# A nanobody against the helical face of acyl carrier protein

The surface covered by this nanobody was a largely helical face of bacterial acyl carrier protein, where a strip of small and branched hydrophobic side chains ran between mostly acidic neighbours. All structures and changes in binding described here were computed, and none was checked by experiment.

Target sequence: MENQEVFDKVVEILKPFAKNEEALGSISLDTSLQKDLEVNSARLVDIVLEIEDNFDIEVSDDDADQVSTVGDAVKLIVAATA

Starting nanobody: QVQLVESGGGLVQAGGSLRLSCAASGYTSGIENMGWFRQAPGKEREGVAAMIVNRDITLYADSVKGRFTISRDKGKNTVYLQMDSLKPEDTATYYCAAKYYDSPGLEWPHWGQGTQVTVSS

Numbering runs sequentially along each chain and follows no antibody scheme. Residues belong to the binder unless marked as the target's.

In the starting model, Ala50, Ile52 and Leu59 of CDR2 covered the strip formed by target Ala42, Leu44, Val45, Val48 and Leu49. At its edge, Arg55 formed salt bridges with target Glu52 and Glu58. CDR3 lay over target Phe17, Arg43 and Asp46, and both CDR1 and the framework added contacts.

## Serine in place of Ala50 and Arg55, phenylalanine in place of Leu106

The first candidate combined serines in place of Ala50 and Arg55 with phenylalanine in place of Leu106, and predicted affinity fell sharply. Ala50 had rested on target Ala42 and Val45, Arg55 had paired with the glutamates, and Leu106 had leaned on target Pro16 and Phe17. No reliable pose emerged, and the loss could not be assigned to any one substitution.

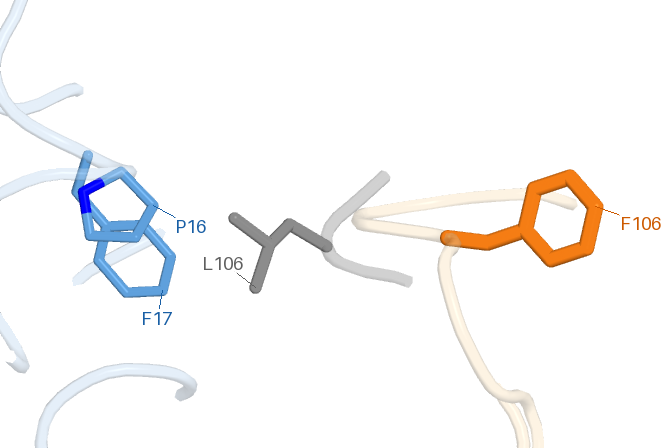
Phenylalanine (orange) in place of Leu106 (gray), overlaid on the earlier pose beside target Pro16 and Phe17 (blue). Throughout, dashed lines are the polar contacts of just the one model drawn; some don't hold up in repeat predictions, and the text doesn't count them.

## Arginine in place of Pro104

Arginine in place of Pro104 gave a predicted gain and was carried forward. The proline had made no steady contact, whereas the arginine reached from CDR3 across target Leu49 to form a salt bridge with target Asp53. Its aliphatic stem and charged tip apparently suited this boundary between greasy and acidic surface, even though Leu106 lost its packing against target Pro16 and Phe17.

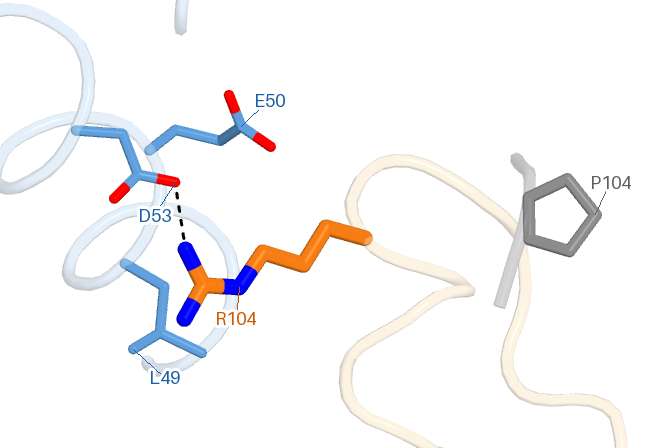
Arginine in place of Pro104, with the old binder overlaid on the new pose, beside target Leu49, Glu50 and Asp53.

## Histidine in place of Leu59

With histidine in place of Leu59, the candidate badly underperformed the best design so far in silico. Leucine had touched target Leu44, Val45 and Ala64, but histidine kept only the first, and backbone hydrogen bonds to target Gln34 and Ser41 disappeared. A flat, polar ring was probably a poor match for this aliphatic patch.

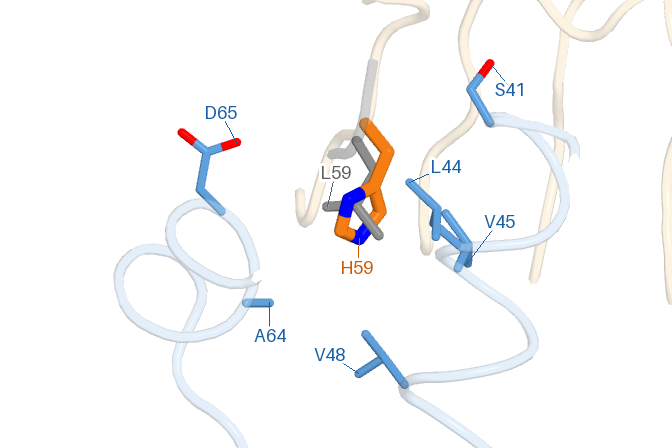
Histidine in place of Leu59, among target Ser41, Leu44, Val45, Val48, Ala64 and Asp65.

## Phenylalanine in place of Arg55

Phenylalanine in place of Arg55 brought a large predicted loss. In the best design so far, the arginine paired with target Glu52 and donated a hydrogen bond to the backbone of target Val59. Phenylalanine can do neither, which may explain why this candidate could not be placed with confidence.

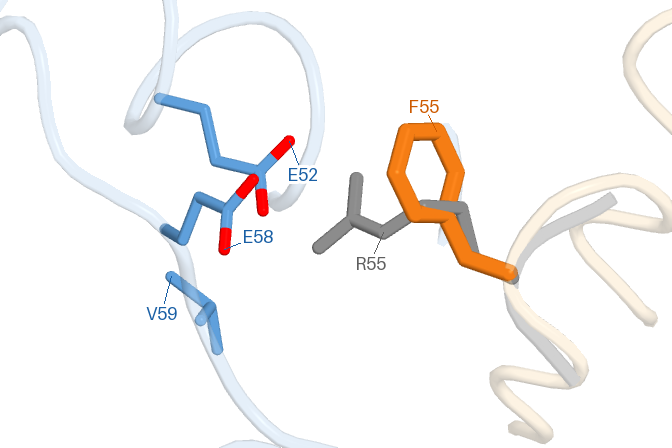
Phenylalanine in place of Arg55, overlaid on the earlier pose near target Glu52, Glu58 and Val59.

## Valine in place of Ile52

Predicted affinity fell with valine in place of Ile52. Isoleucine had spanned target Val45, Val48 and Leu49, and valine, one carbon smaller, no longer reached target Val48. Lys65 also lost a hydrogen bond to the backbone of target Asp65. Reach seemed to matter here as well as hydrophobicity.

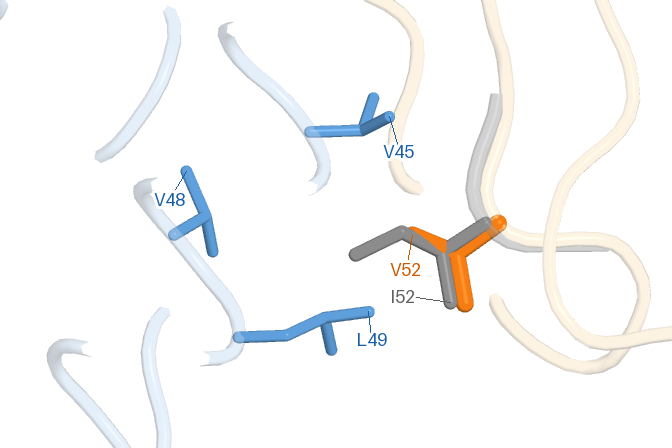
Valine in place of Ile52, against target Val45, Val48 and Leu49.

## Threonine in place of Glu32

Threonine in place of Glu32 made the nanobody less likely to bind, by the model. Despite its charge, this CDR1 glutamate had lain against target Leu49. Threonine, presumably too short, found no lasting contact, and neighbouring Asn33 came away from target Val45.

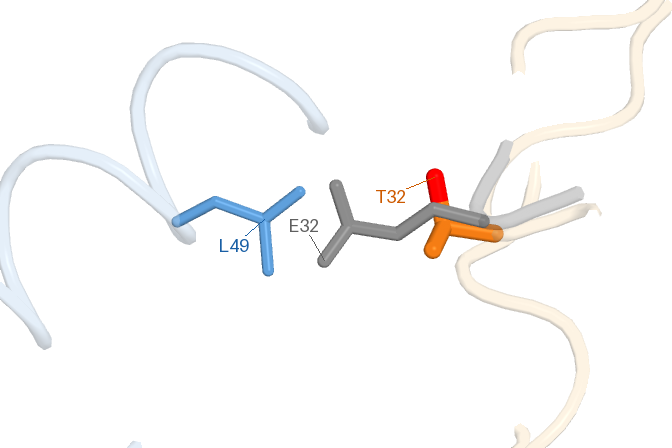
Threonine in place of Glu32, near target Leu49.

## Serine in place of Ile52

Serine in place of Ile52 underperformed in silico. Where isoleucine had covered the hydrophobic strip, the small polar serine only grazed target Val45, and Trp108 lost its packing on that residue too. A new contact between Lys99 and target Asp46 apparently did not compensate.

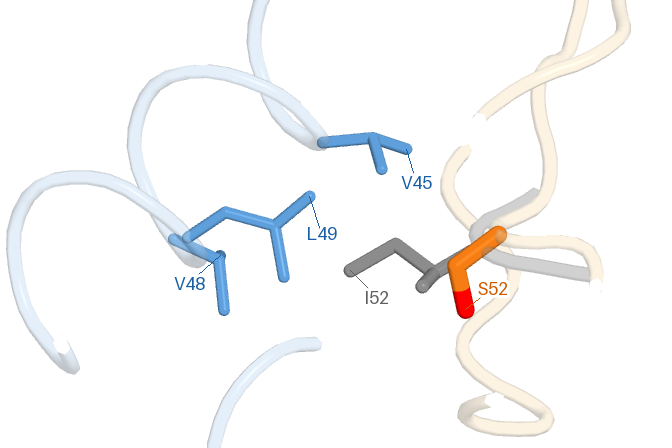
Serine in place of Ile52, with target Val45, Val48 and Leu49.

## Valine in place of Arg55

With valine in place of Arg55, predicted affinity dropped steeply. There was no trustworthy pose to inspect. Like phenylalanine, valine could not replace the salt bridge to target Glu52, and similar results from such different sizes suggested that the missing charge mattered most.

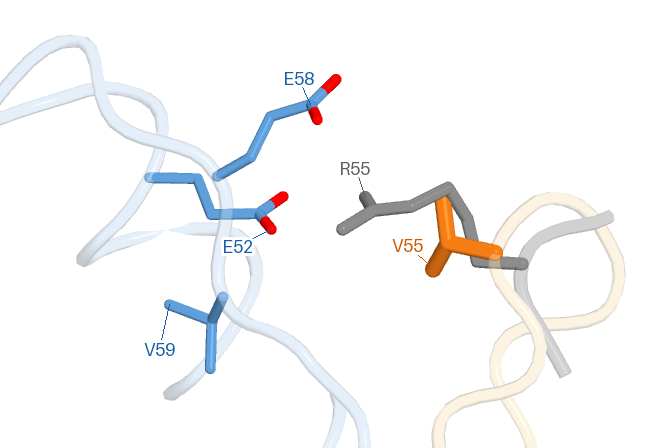
Valine in place of Arg55, overlaid on the earlier pose near target Glu52, Glu58 and Val59.

## Proline in place of Ile52

Proline in place of Ile52 produced a predicted loss. It retained target Val45 but gave up target Val48 and Leu49, again suggesting too little coverage of the strip. Elsewhere, Leu59 left target Ala64 and Glu32 approached the like-charged target Asp46, although Lys99 and Arg104 picked up some packing.

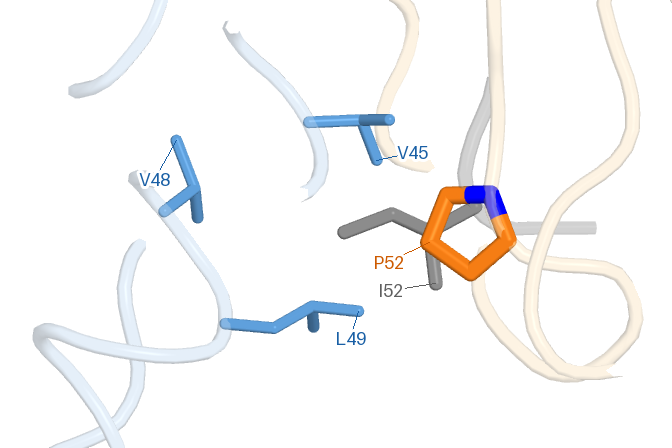
Proline in place of Ile52, with target Val45, Val48 and Leu49.

## Arginine in place of Ile52

By the model, arginine in place of Ile52 left the candidate far less likely to bind. Its pose was too uncertain to read. Isoleucine's partners had all been hydrophobic, so a bulky charged group was probably hard to accommodate, even on an acidic target.

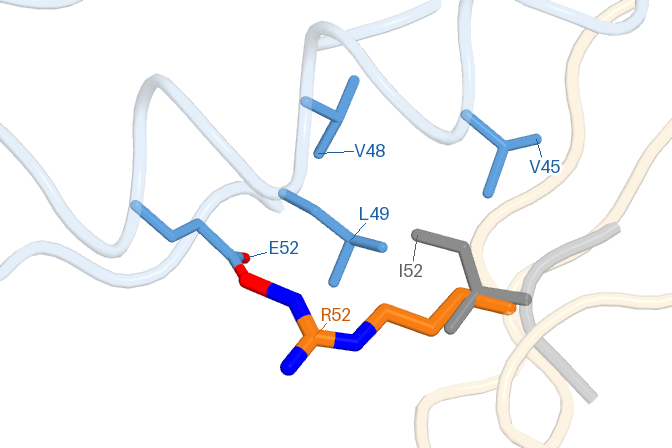
Arginine in place of Ile52, with target Val45, Val48, Leu49 and Glu52.

## Lysine in place of Gly105

Lysine in place of Gly105 left predicted affinity about level and was not kept. Glycine had only brushed target Arg43 and Glu50. Lysine made a backbone hydrogen bond to target Arg43 but no salt bridge, while Ala50 lost its packing and binder Val48 its hydrogen bond to target Ser41. These changes may have cancelled out.

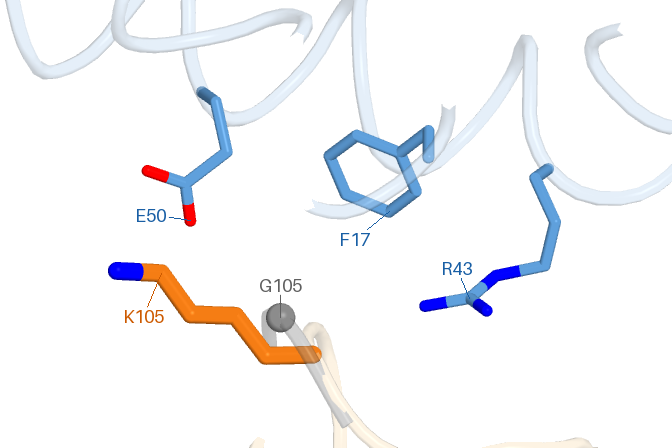
Lysine in place of Gly105, near target Phe17, Arg43 and Glu50.

## Lysine in place of Arg55

Lysine in place of Arg55 outperformed the best design so far in silico and was kept alongside Arg104. It gave up the hydrogen bond to target Val59 but preserved the salt bridge with target Glu52 and now also packed against that residue. Leu59 reached target Val48, and the Gly105 backbone bonded to target Arg43 and Asp46, while binder Asn33, Val48 and Ala50 shed contacts. Keeping the charge on a slimmer tip may have let the interface settle more favorably.

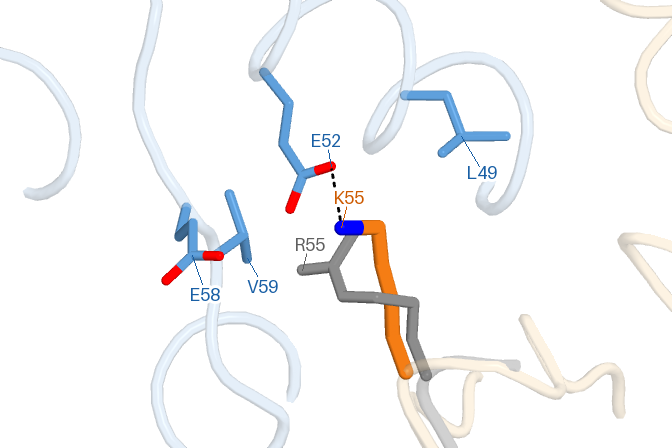
Lysine in place of Arg55, with target Leu49, Glu52, Glu58 and Val59.

## Proline in place of Arg104

Restoring proline in place of Arg104 caused a large predicted loss. The contacts with target Leu49 and Asp53 vanished, as did a salt bridge between Lys99 and target Asp46. Asn33 and Ala50 recovered earlier contacts, but these seemed a poor exchange for the arginine.

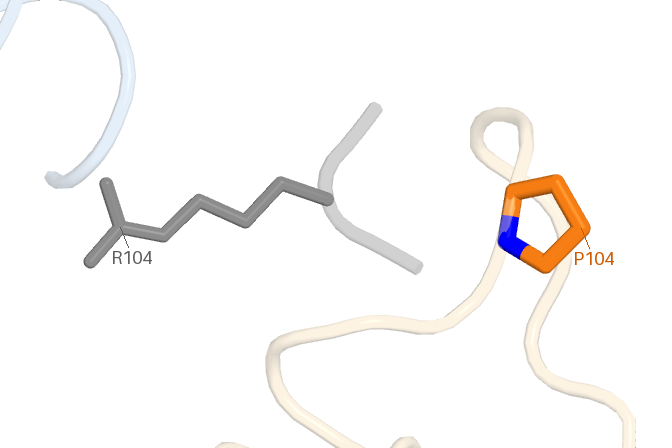
Proline in place of Arg104, with the old binder overlaid on the new pose and no target residue near enough to draw.

## Arginine in place of Thr58

Predicted affinity rose with arginine in place of Thr58, and this candidate became the best design so far. The backbone hydrogen bond to target Asp61 persisted, while threonine's side-chain hydrogen bond to it gave way to a salt bridge. With no other contact changing, charge pairing was the likeliest explanation.

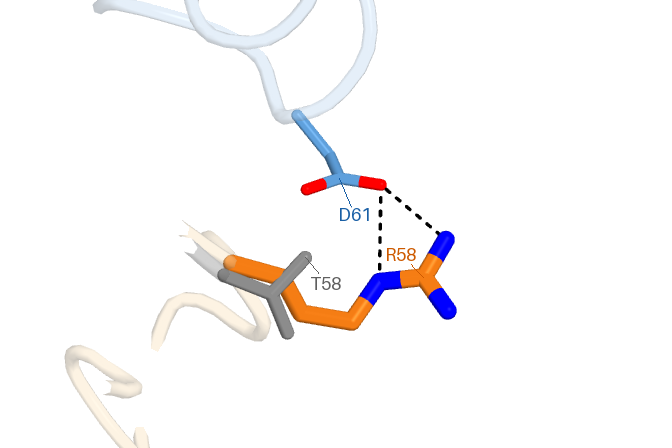
Arginine in place of Thr58, beside target Asp61.

## Glycine in place of Asp56

Glycine in place of Asp56 made no appreciable difference in silico, and the design stayed as it was. Both residues merely skimmed target Asp61, so the aspartate was probably too peripheral for its charge to matter much.

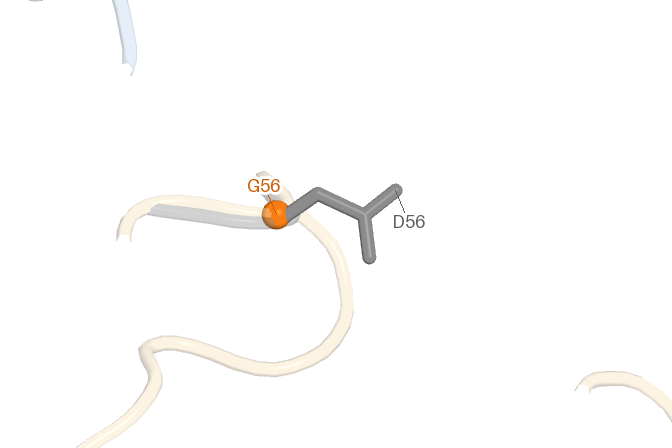
Glycine in place of Asp56, with no target residue near enough to draw.

## Valine in place of Ile52, lysine in place of Arg104, phenylalanine in place of Leu106

Together, valine in place of Ile52, lysine in place of Arg104 and phenylalanine in place of Leu106 gave a large predicted loss. Valine again missed target Val48, and lysine held neither target Leu49 nor target Asp53. Phenylalanine did settle against target Pro16 and Phe17, whereas the leucine had by then been only lightly engaged. Valine had been unfavorable alone, but the shares of the other substitutions could not be separated.

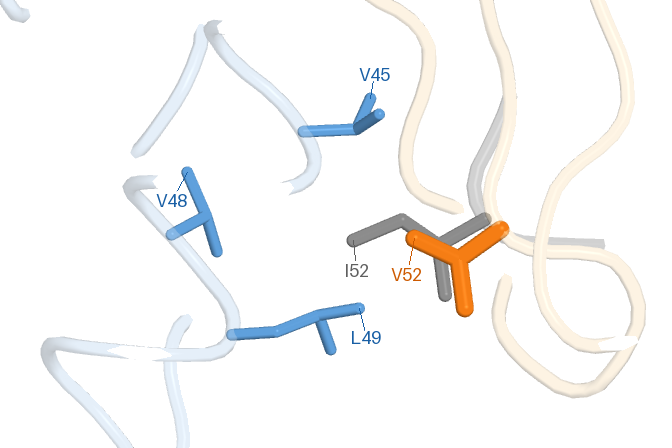
Valine in place of Ile52 in the combined candidate, with target Val45, Val48 and Leu49.

## Glycine in place of Asp56, Tyr100 and Leu106

Glycines in place of Asp56, Tyr100 and Leu106 yielded a predicted gain, and all were kept. The contacts offered little explanation. Position 100 had no steady partner before or after, position 56 still skimmed target Asp61, and position 106 still brushed target Arg43 and Asp46. The only addition was Lys55 lying against target Leu49. The loops may have relaxed, but no single glycine could be credited, and Gly56 alone had been neutral.

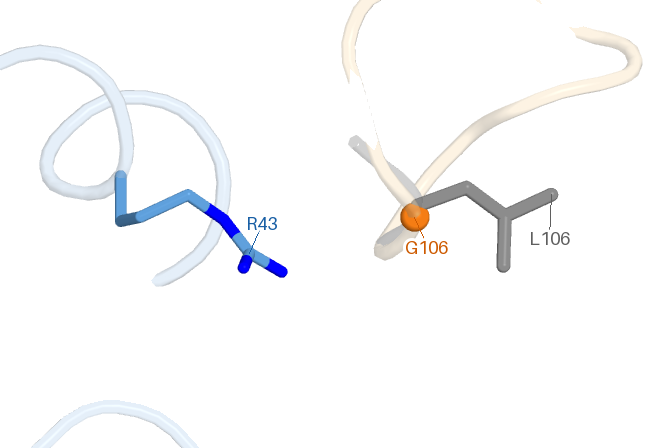
Glycine in place of Leu106, near target Arg43.

## The design with Lys55, Gly56, Arg58, Gly100, Arg104 and Gly106

That candidate was the best overall. It far outperformed the starting nanobody in silico, and its interface was modelled with confidence.

Final nanobody: QVQLVESGGGLVQAGGSLRLSCAASGYTSGIENMGWFRQAPGKEREGVAAMIVNKGIRLYADSVKGRFTISRDKGKNTVYLQMDSLKPEDTATYYCAAKGYDSRGGEWPHWGQGTQVTVSS

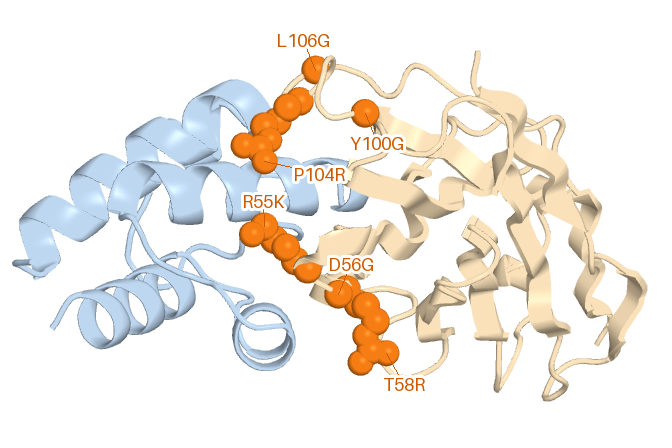
The whole final complex, with the target pale blue, the binder pale orange and the side chains that differ from the start as orange spheres.

## What this target wants from a binder

The predictions favored an aliphatic centre, with Ile52 and Leu59 covering target Leu44, Val45, Val48 and Leu49. Smaller or charged residues at position 52 and histidine at position 59 all lowered predicted affinity.

Around that centre, they favored long, positive side chains with a specific acidic partner: Lys55 for target Glu52, Arg58 for target Asp61 and Arg104 for target Asp53. Lysine did better than arginine at position 55, and adding a charge without a partner at position 105 brought no predicted benefit. The framework supplied supporting hydrogen bonds to target Gln34 and Ser41, and lightly engaged positions 56, 100 and 106 accepted glycine together.

By the model, the things to avoid were thinning the centre or making it polar, putting hydrophobic residues at position 55, and giving up the reach of Glu32 or Arg104 to target Leu49.